Designing a minibinder against a radical SAM protein from Microbacterium

Target sequence: LTVDEIVRIARVAAADGITTFRLTGGEPLLRADIVEVVRRLAGVTGADGRPVQVAMTTNGIRLPQLLPALVEAGLDRLNISIDTL

Starting binder sequence: QNHIHKEVGIMISKLPEESRKFVAKAEEIAAKAKTQEEMQDGFQKLAKKYPEQAKDFLDLIREILEKFTDEELQQLGPRVLSIVLNFVLANN

A model of the two together, with the target as the first chain:
């Protein structure tokens, strides 16, 4: 799915009361557009008018290069999973 | 009421039998999951085991997105939207 498709689903789900989006896909940091995905998801407003939370589970391999951009984009929570290596 | 549920049901009925079974298994995973993480883990394992059926389900999701407005999609309700969202987030 494209960034636009993901954000549209997220926006509709947030309007229906979902408050947290966890990116776990195969390995999310392999997407070339992952920072843009996080940025656009972080801009989604929940049904209560507050921003949704954006979380991620990753193997951590690309994290040193990407973490500053992900935090700036609005990533709220991070889990590192070793068993995906 | 719930024109979109009827329409989605018709769209599902046109899938191959194994893909319809896949959708039912995804629904069972969602019903039993206590957390978003459990749901996504179950969806990832299901998609890994049945990759062609997982592709059919993602294609179905894209067709639903193309056919319906945001207001109509919201009428699917929180349970169905949660399945769609979490499957997409788990298998992007």
């Amino acid at each position: 799915l494209t960034v636009d498709e993901i954000v549209r689903i997220a926006r509709v789900a947030a309007a229906d009361g979902i408050t947290t989006f966890r990116l776990t896909g195969g390995e999310p940091l392999l997407r070339a557009d992952i920072v843009e995905v996080v940025r656009r998801l972080a801009g989604v407003t929940g049904a209560d008018g507050r921003p949704v939370q954006v979380a991620m589970t990753t193997n951590g391999i690309r994290l040193p290069q990407l973490l500053p951009a992900l935090v700036e984009a609005g990533l709220d929570r991070l889990n590192i999973s070793i068993d995906t290596l | 009421q719930n024109h979109i549920h009827k329409e989605v049901g018709i769209m599902i009925s046109k899938l191959p039998e194994e893909s319809r079974k896949f959708v039912a298994k995804a629904e069972e995973i969602a019903a039993k999951a206590k957390t978003q993480e459990e749901m996504q883990d179950g969806f990832q394992k299901l998609a890994k085991k049945y990759p062609e059926q997982a592709k059919d389900f993602l294609d179905l999701i894209r067709e639903i997105l193309e056919k319906f407005t945001d207001e109509e999609l919201q009428q699917l309700g929180p349970r169905v939207l949660s399945i769609v969202l979490n499957f997409v987030l788990a298998n992007n």

All structures and outcomes described here are computed predictions, plausible but not confirmed by measurement.

Mutant 1. Problem: Rate the binder mutations Gln36Lys and Ala90Thr: do they help, hurt, or prove neutral? Solution: The prediction is neutral, so the starting design remains the template, the best design so far. In helix 3, Lys36 keeps glutamine's hydrogen bond to the backbone of target Thr20. In helix 6, Thr90 rests against target loop residues Thr24 and Gly25, which alanine only grazes. However, binder Gln40, Gln44 and Leu89 lose hydrogen bonds to that loop, perhaps cancelling the gain.

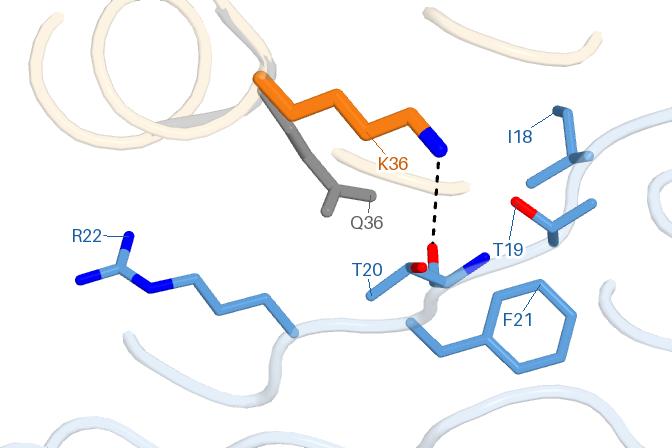
Gln36Lys near target Thr20 and Arg22, with the old side chain gray, the new one orange and target residues blue. Dashes in these pictures mark polar contacts in a single prediction; the description keeps to bonds found in a majority of the models.

Mutant 2. Problem: Do Leu85Arg and Asn92Asp leave binding intact? Solution: Yes, predicted binding is essentially untouched, and the template stays. In helix 6, Arg85 meets target Ile9, Ile18 and Phe21 as leucine does, probably through its hydrocarbon stem. At the binder's end, Asp92 trades a backbone hydrogen bond to target Arg31 for a salt bridge and also engages target Leu1. Losses elsewhere, including binder Asp70's salt bridge to target Arg11, may offset this.

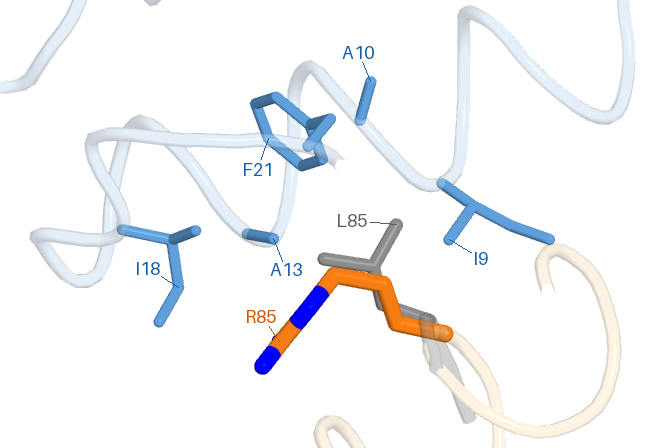
Leu85Arg with target Ile9, Ile18 and Phe21.

Mutant 3. Problem: Which direction does binding move with Gln40Arg and Glu66Pro? Solution: Downward, by prediction, so neither is kept. Gln40 in helix 3 hydrogen-bonds to target Thr24 and the backbone of target Arg22. Arg40 loses these bonds and brings a positive charge beside that arginine, whose salt bridge to binder Glu37 disappears. Position 66 only brushes target Arg8 either way, but proline may distort helix 4, so either mutation could be responsible.

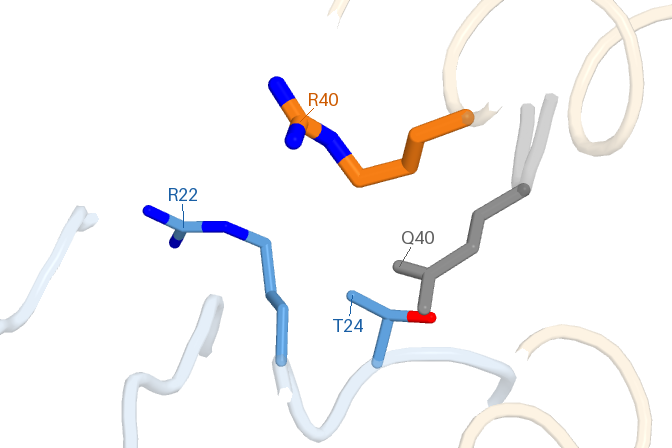
Gln40Arg beside target Arg22 and Thr24.

Mutant 4. Problem: For binding to the target, is the Val88His and Leu89Ile mutant an upgrade or a downgrade? Solution: A large predicted downgrade, and it is discarded. In the template's helix 6, Val88 contacts target Leu1 and Ile9, while Leu89 lies against target Phe21 and Arg22. The mutant cannot be placed reliably on the target, so its contacts are unknown. Polar histidine may suit valine's hydrophobic site poorly, and isoleucine may contribute too.

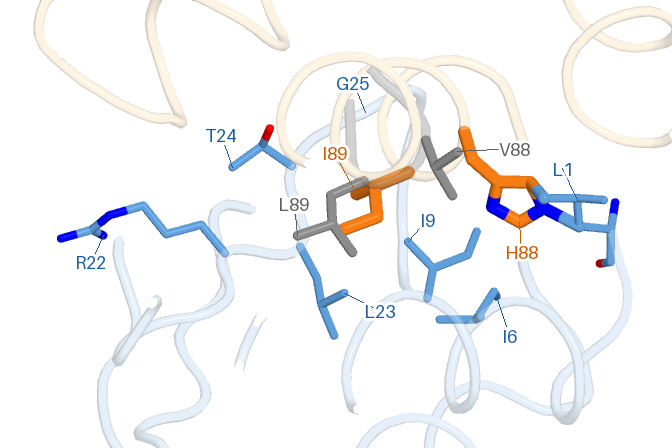
Val88His and Leu89Ile with target Leu1, Ile9 and Arg22.

Mutant 5. Problem: Would Pro78His and Ala90Thr hurt how this binder sticks to the target? Solution: No, they are predicted to help, and this mutant becomes the template. In helix 6, Pro78 simply touches target Asp16, whereas His78 hydrogen-bonds to it and also reaches target Ile18. Thr90 again settles against target Thr24 and Gly25. Since mutant 1 carries Ala90Thr without benefit, histidine is the likelier contributor, although neither mutation is tested alone.

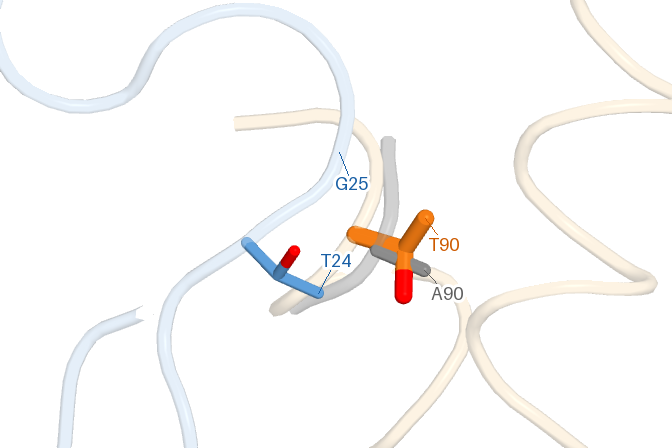
Ala90Thr beside target Thr24 and Gly25.

Mutant 6. Problem: Rate Leu89Ile with Thr90Gln: helps, hurts, or neutral? Solution: It hurts predicted binding, and the template is unchanged. Ile89 keeps target Phe21 but exchanges target Arg22 for Leu23 and loses the backbone-to-backbone hydrogen bond with target Thr24. Gln90 touches the same residues as threonine. Isoleucine branches close to the backbone, which may spoil the fit at this end of helix 6.

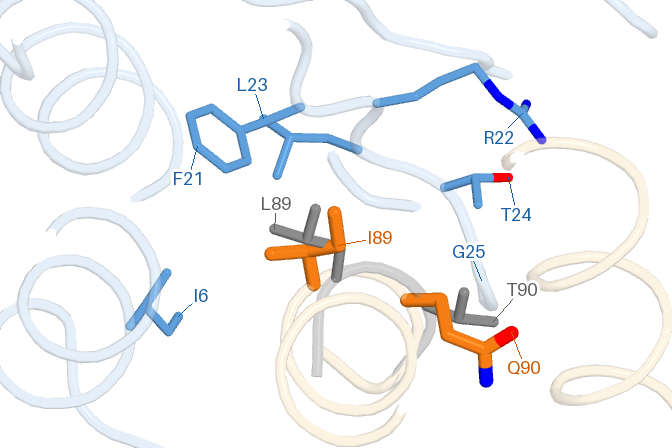
Leu89Ile and Thr90Gln along target residues Phe21 to Gly25.

Mutant 7. Problem: Do Asp70Asn and Leu89Val leave binding intact? Solution: No, they impair modelled binding and are dropped. In helix 5, Asn70 replaces a salt bridge to target Arg8 with a hydrogen bond. The shorter Val89 retains the backbone bond to target Thr24 but leaves target Phe21 for Leu23. Together with mutants 4 and 6, this suggests that leucine's shape suits position 89, though each carries another mutation.

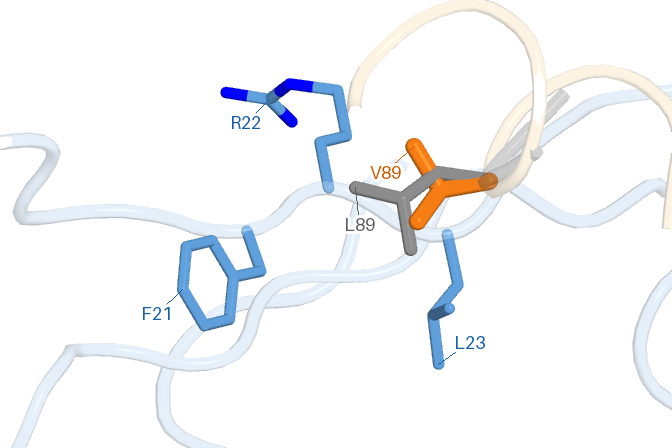
Leu89Val with target Phe21, Arg22 and Leu23.

Mutant 8. Problem: Which direction does binding move with Glu7Gln and Leu65Tyr? Solution: Upward in the prediction, and both enter the template. In helix 4, Leu65 touches target Glu5 and Ile9. Tyr65 instead covers target Ile9 and Val12, keeping its backbone hydrogen bond to target Arg8. The broad ring plausibly suits this hydrophobic face of the target helix. Position 7 in helix 1 has no lasting target contact, though an indirect effect is possible.

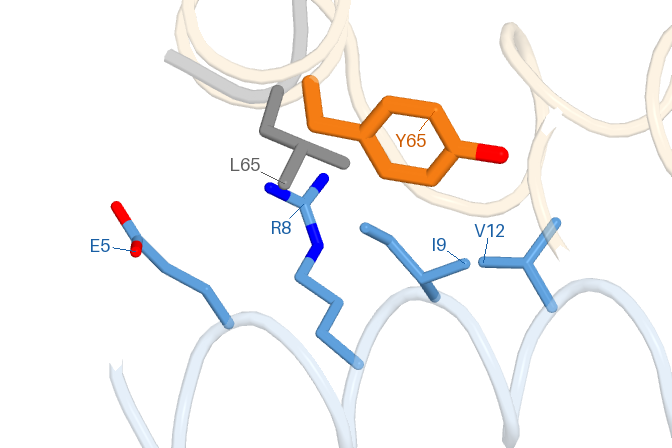
Leu65Tyr with target Glu5, Arg8, Ile9 and Val12.

Mutant 9. Problem: Is the Tyr65Leu and Thr90Ala mutant an upgrade or a downgrade for binding? Solution: A predicted downgrade, so Tyr65 and Thr90 stay. Leu65 gives up target Val12 and returns to target Glu5, while Ala90 scarcely reaches target Thr24. Binder Gln40 and Gln44 regain hydrogen bonds to that threonine, apparently without making up for the lost packing. The cost of each reversal cannot be separated.

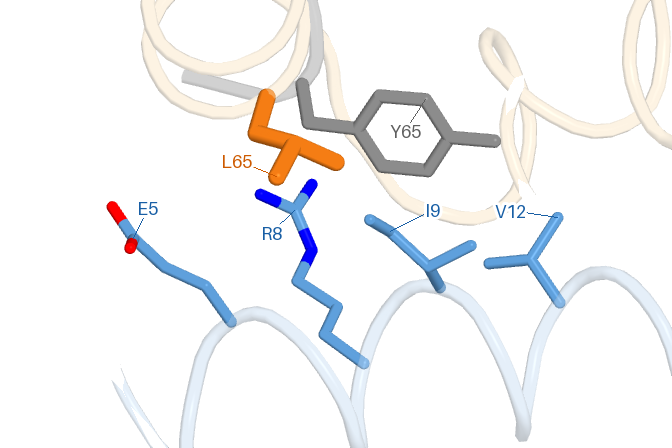
Tyr65Leu beside target Glu5, Ile9 and Val12.

Mutant 10. Problem: Would Glu37Asn and Leu73Arg hurt how the binder sticks? Solution: Yes, they are predicted to hurt badly, and neither is kept. In helix 3, Asn37 reduces the salt bridge with target Arg22 to a hydrogen bond. In helix 5, Arg73 abandons leucine's contact with target Val12 and approaches the positive target Arg8, which loses its bonds to binder Phe68 and Asp70. Repulsion and lost charge pairing probably combine.

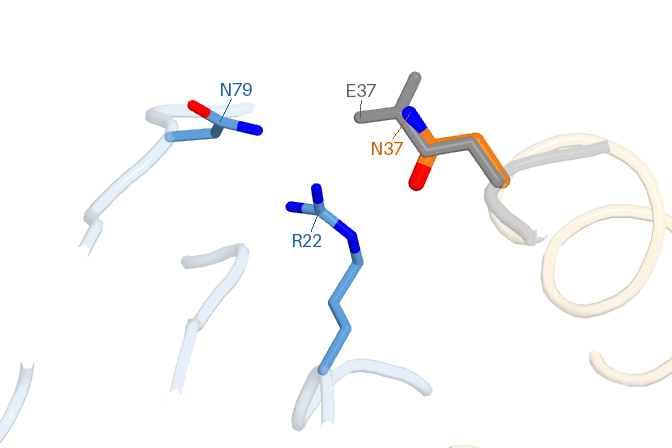
Glu37Asn near target Arg22 and Asn79.

Mutant 11. Problem: Rate Glu37Tyr with Val88Leu: helps, hurts, or neutral? Solution: It hurts computed binding, so the template stands. Tyr37 makes no consistent target contact, forfeiting both the packing and the salt bridge with target Arg22. Leu88 touches target Leu1 and Ile9 just as valine does. The missing glutamate is the more visible explanation, though leucine's extra bulk may also matter.

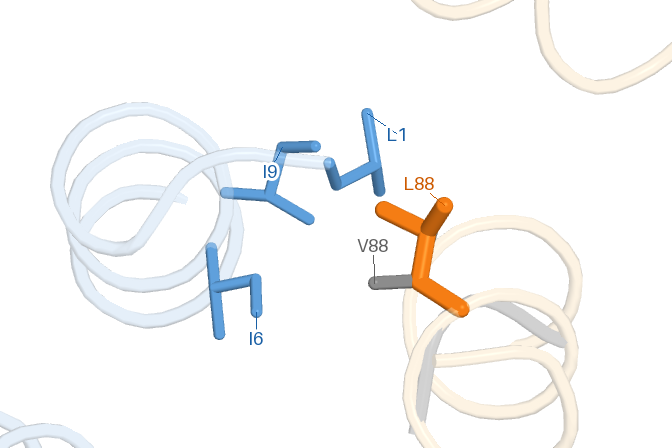
Val88Leu with target Leu1, Ile6 and Ile9.

Mutant 12. Problem: Do Glu66Asp and Asp70Glu leave binding intact? Solution: Yes, it is expected to stay about the same, and the template is retained. Asp66 remains near the like-charged target Glu5. Glu70 keeps the salt bridges that aspartate makes in this template with target Arg8 and Arg11, along with its contact with target Val12. Both mutations alter length while preserving charge, which may explain the small effect.

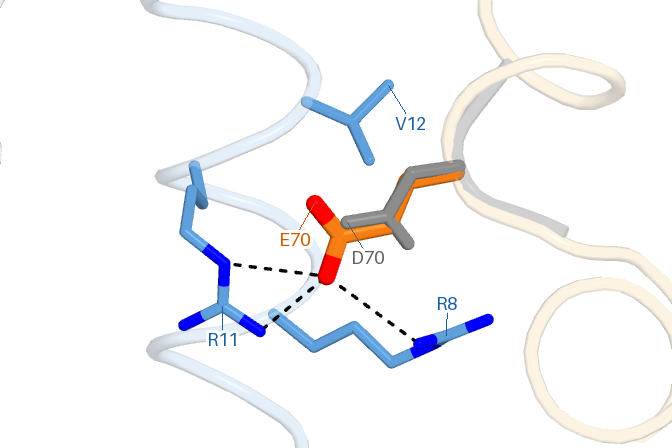
Asp70Glu with target Arg8, Arg11 and Val12.

Mutant 13. Problem: Which direction does binding move with His5Gln and Asp70His? Solution: Upward, as modelled, making this the template. His70 gives up the salt bridges to target Arg8 and Arg11 and lies against target Arg11 and Val12, while binder Thr90 gains contact with target Gly25. Position 5 in helix 1 has no persistent target contact. The contacts do not readily explain the gain, though a ring against arginine might outweigh salt bridges weakened by water.

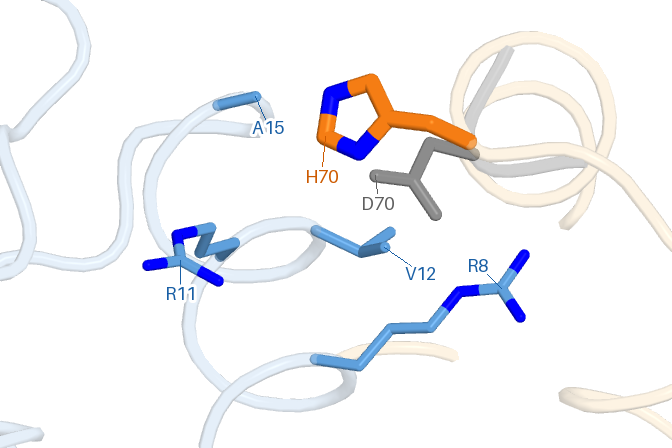
Asp70His with target Arg8, Arg11, Val12 and Ala15.

Mutant 14. Problem: Is the Leu81Arg and Leu85Ile mutant an upgrade or a downgrade for binding? Solution: A steep predicted downgrade, and it is set aside. In helix 6, Arg81 adds a salt bridge to target Asp16, while Ile85 shifts from target Ile18 toward Ile9 and Ala10. Binder His78 also loses target Ile18, binder Val88 loses target Ile9, and binder His70 loses target Arg11. The added charge pair seemingly cannot repay such widely disturbed packing.

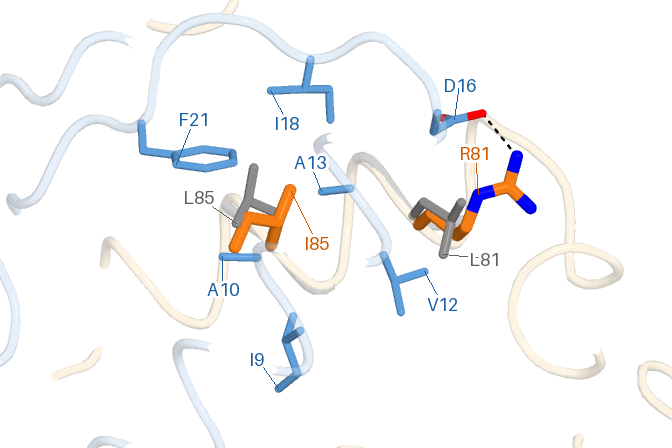
Leu81Arg and Leu85Ile with target Ile9, Asp16, Ile18 and Phe21.

Mutant 15. Problem: Would Tyr65Leu and His78Pro hurt how the binder sticks? Solution: Yes, the predicted harm is large, so the template keeps its residues. Leu65 again loses target Val12. Pro78 cannot donate histidine's hydrogen bond to target Asp16 and no longer reaches target Ile18. This agrees with mutants 5 and 8 and supports the value of the two rings together, without dividing the credit.

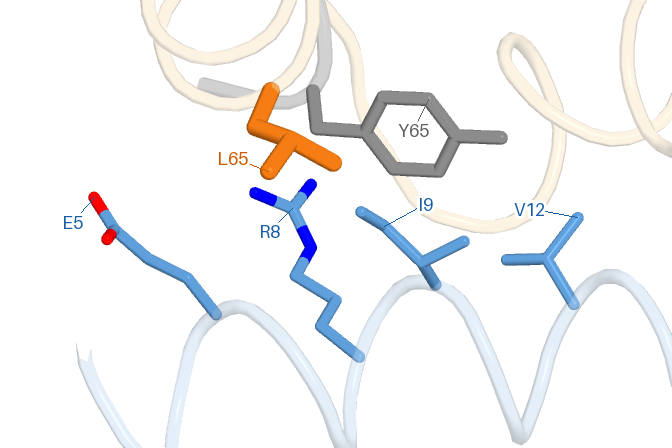
Tyr65Leu with target Glu5, Arg8, Ile9 and Val12.

Mutant 16. Problem: Rate Glu37Gln with Leu85Tyr: helps, hurts, or neutral? Solution: It hurts predicted binding severely and is not carried forward. Uncharged Gln37 loses the salt bridge and nearly all contact with target Arg22. Tyr85 keeps leucine's partners, target Ala13, Ile18 and Phe21, but binder His78 no longer nestles against target Asp16 and Ile18. The bulkier ring may displace helix 6, compounding the lost charge.

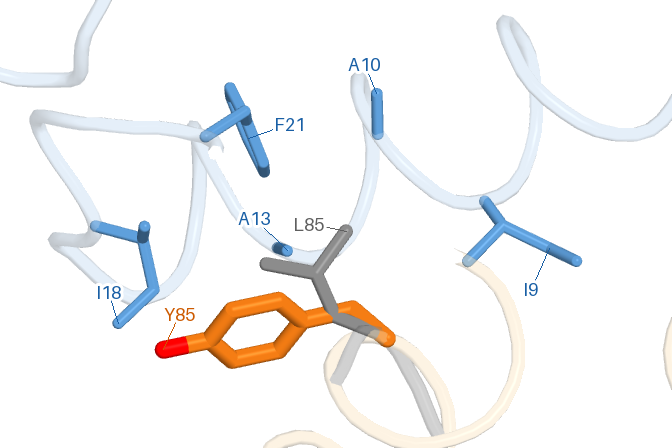
Leu85Tyr with target Ala13, Ile18 and Phe21.

The best design overall is mutant 13, which is predicted to bind far better than the start. It carries His5Gln, Glu7Gln, Leu65Tyr, Asp70His, Pro78His and Ala90Thr, and its interface is modelled with confidence.

Final binder sequence: QNHIQKQVGIMISKLPEESRKFVAKAEEIAAKAKTQEEMQDGFQKLAKKYPEQAKDFLDLIREIYEKFTHEELQQLGHRVLSIVLNFVLTNN

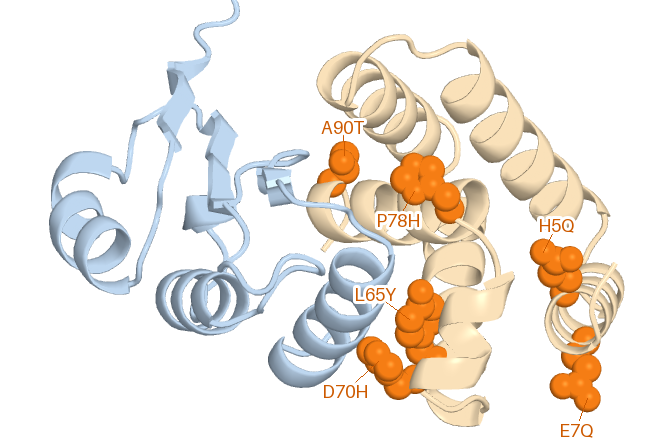
The whole final complex, with the target pale blue, the binder pale orange and side chains that differ from the start as orange spheres.

What does this target want from a binder? The predictions favor a hydrophobic core, with binder Leu73, Leu81, Leu85, Val88 and Leu89 covering target Leu1, Ile9, Val12, Ile18 and Phe21. Around it they favor rings: binder Tyr65 over target Ile9 and Val12, binder His70 against target Arg11, and binder His78 hydrogen-bonded to target Asp16. Along the target's strand and loop they favor polar partners, with acidic binder Glu37 facing target Arg22, and binder Gln40, Gln44 and Thr90 beside target Thr24 and Gly25.

The predictions disfavor arginine at binder positions 40 and 73, close to the target's own arginines, and removal of the charge at binder position 37. In helix 6, shape seems to matter as much as hydrophobicity: mutants with Ile85, Tyr85, Leu88, Ile89 or Val89 fall behind, as do those with Arg81 or His88, while the one with flexible Arg85 holds level. Because every mutant pairs two mutations, these preferences for individual positions remain inferences.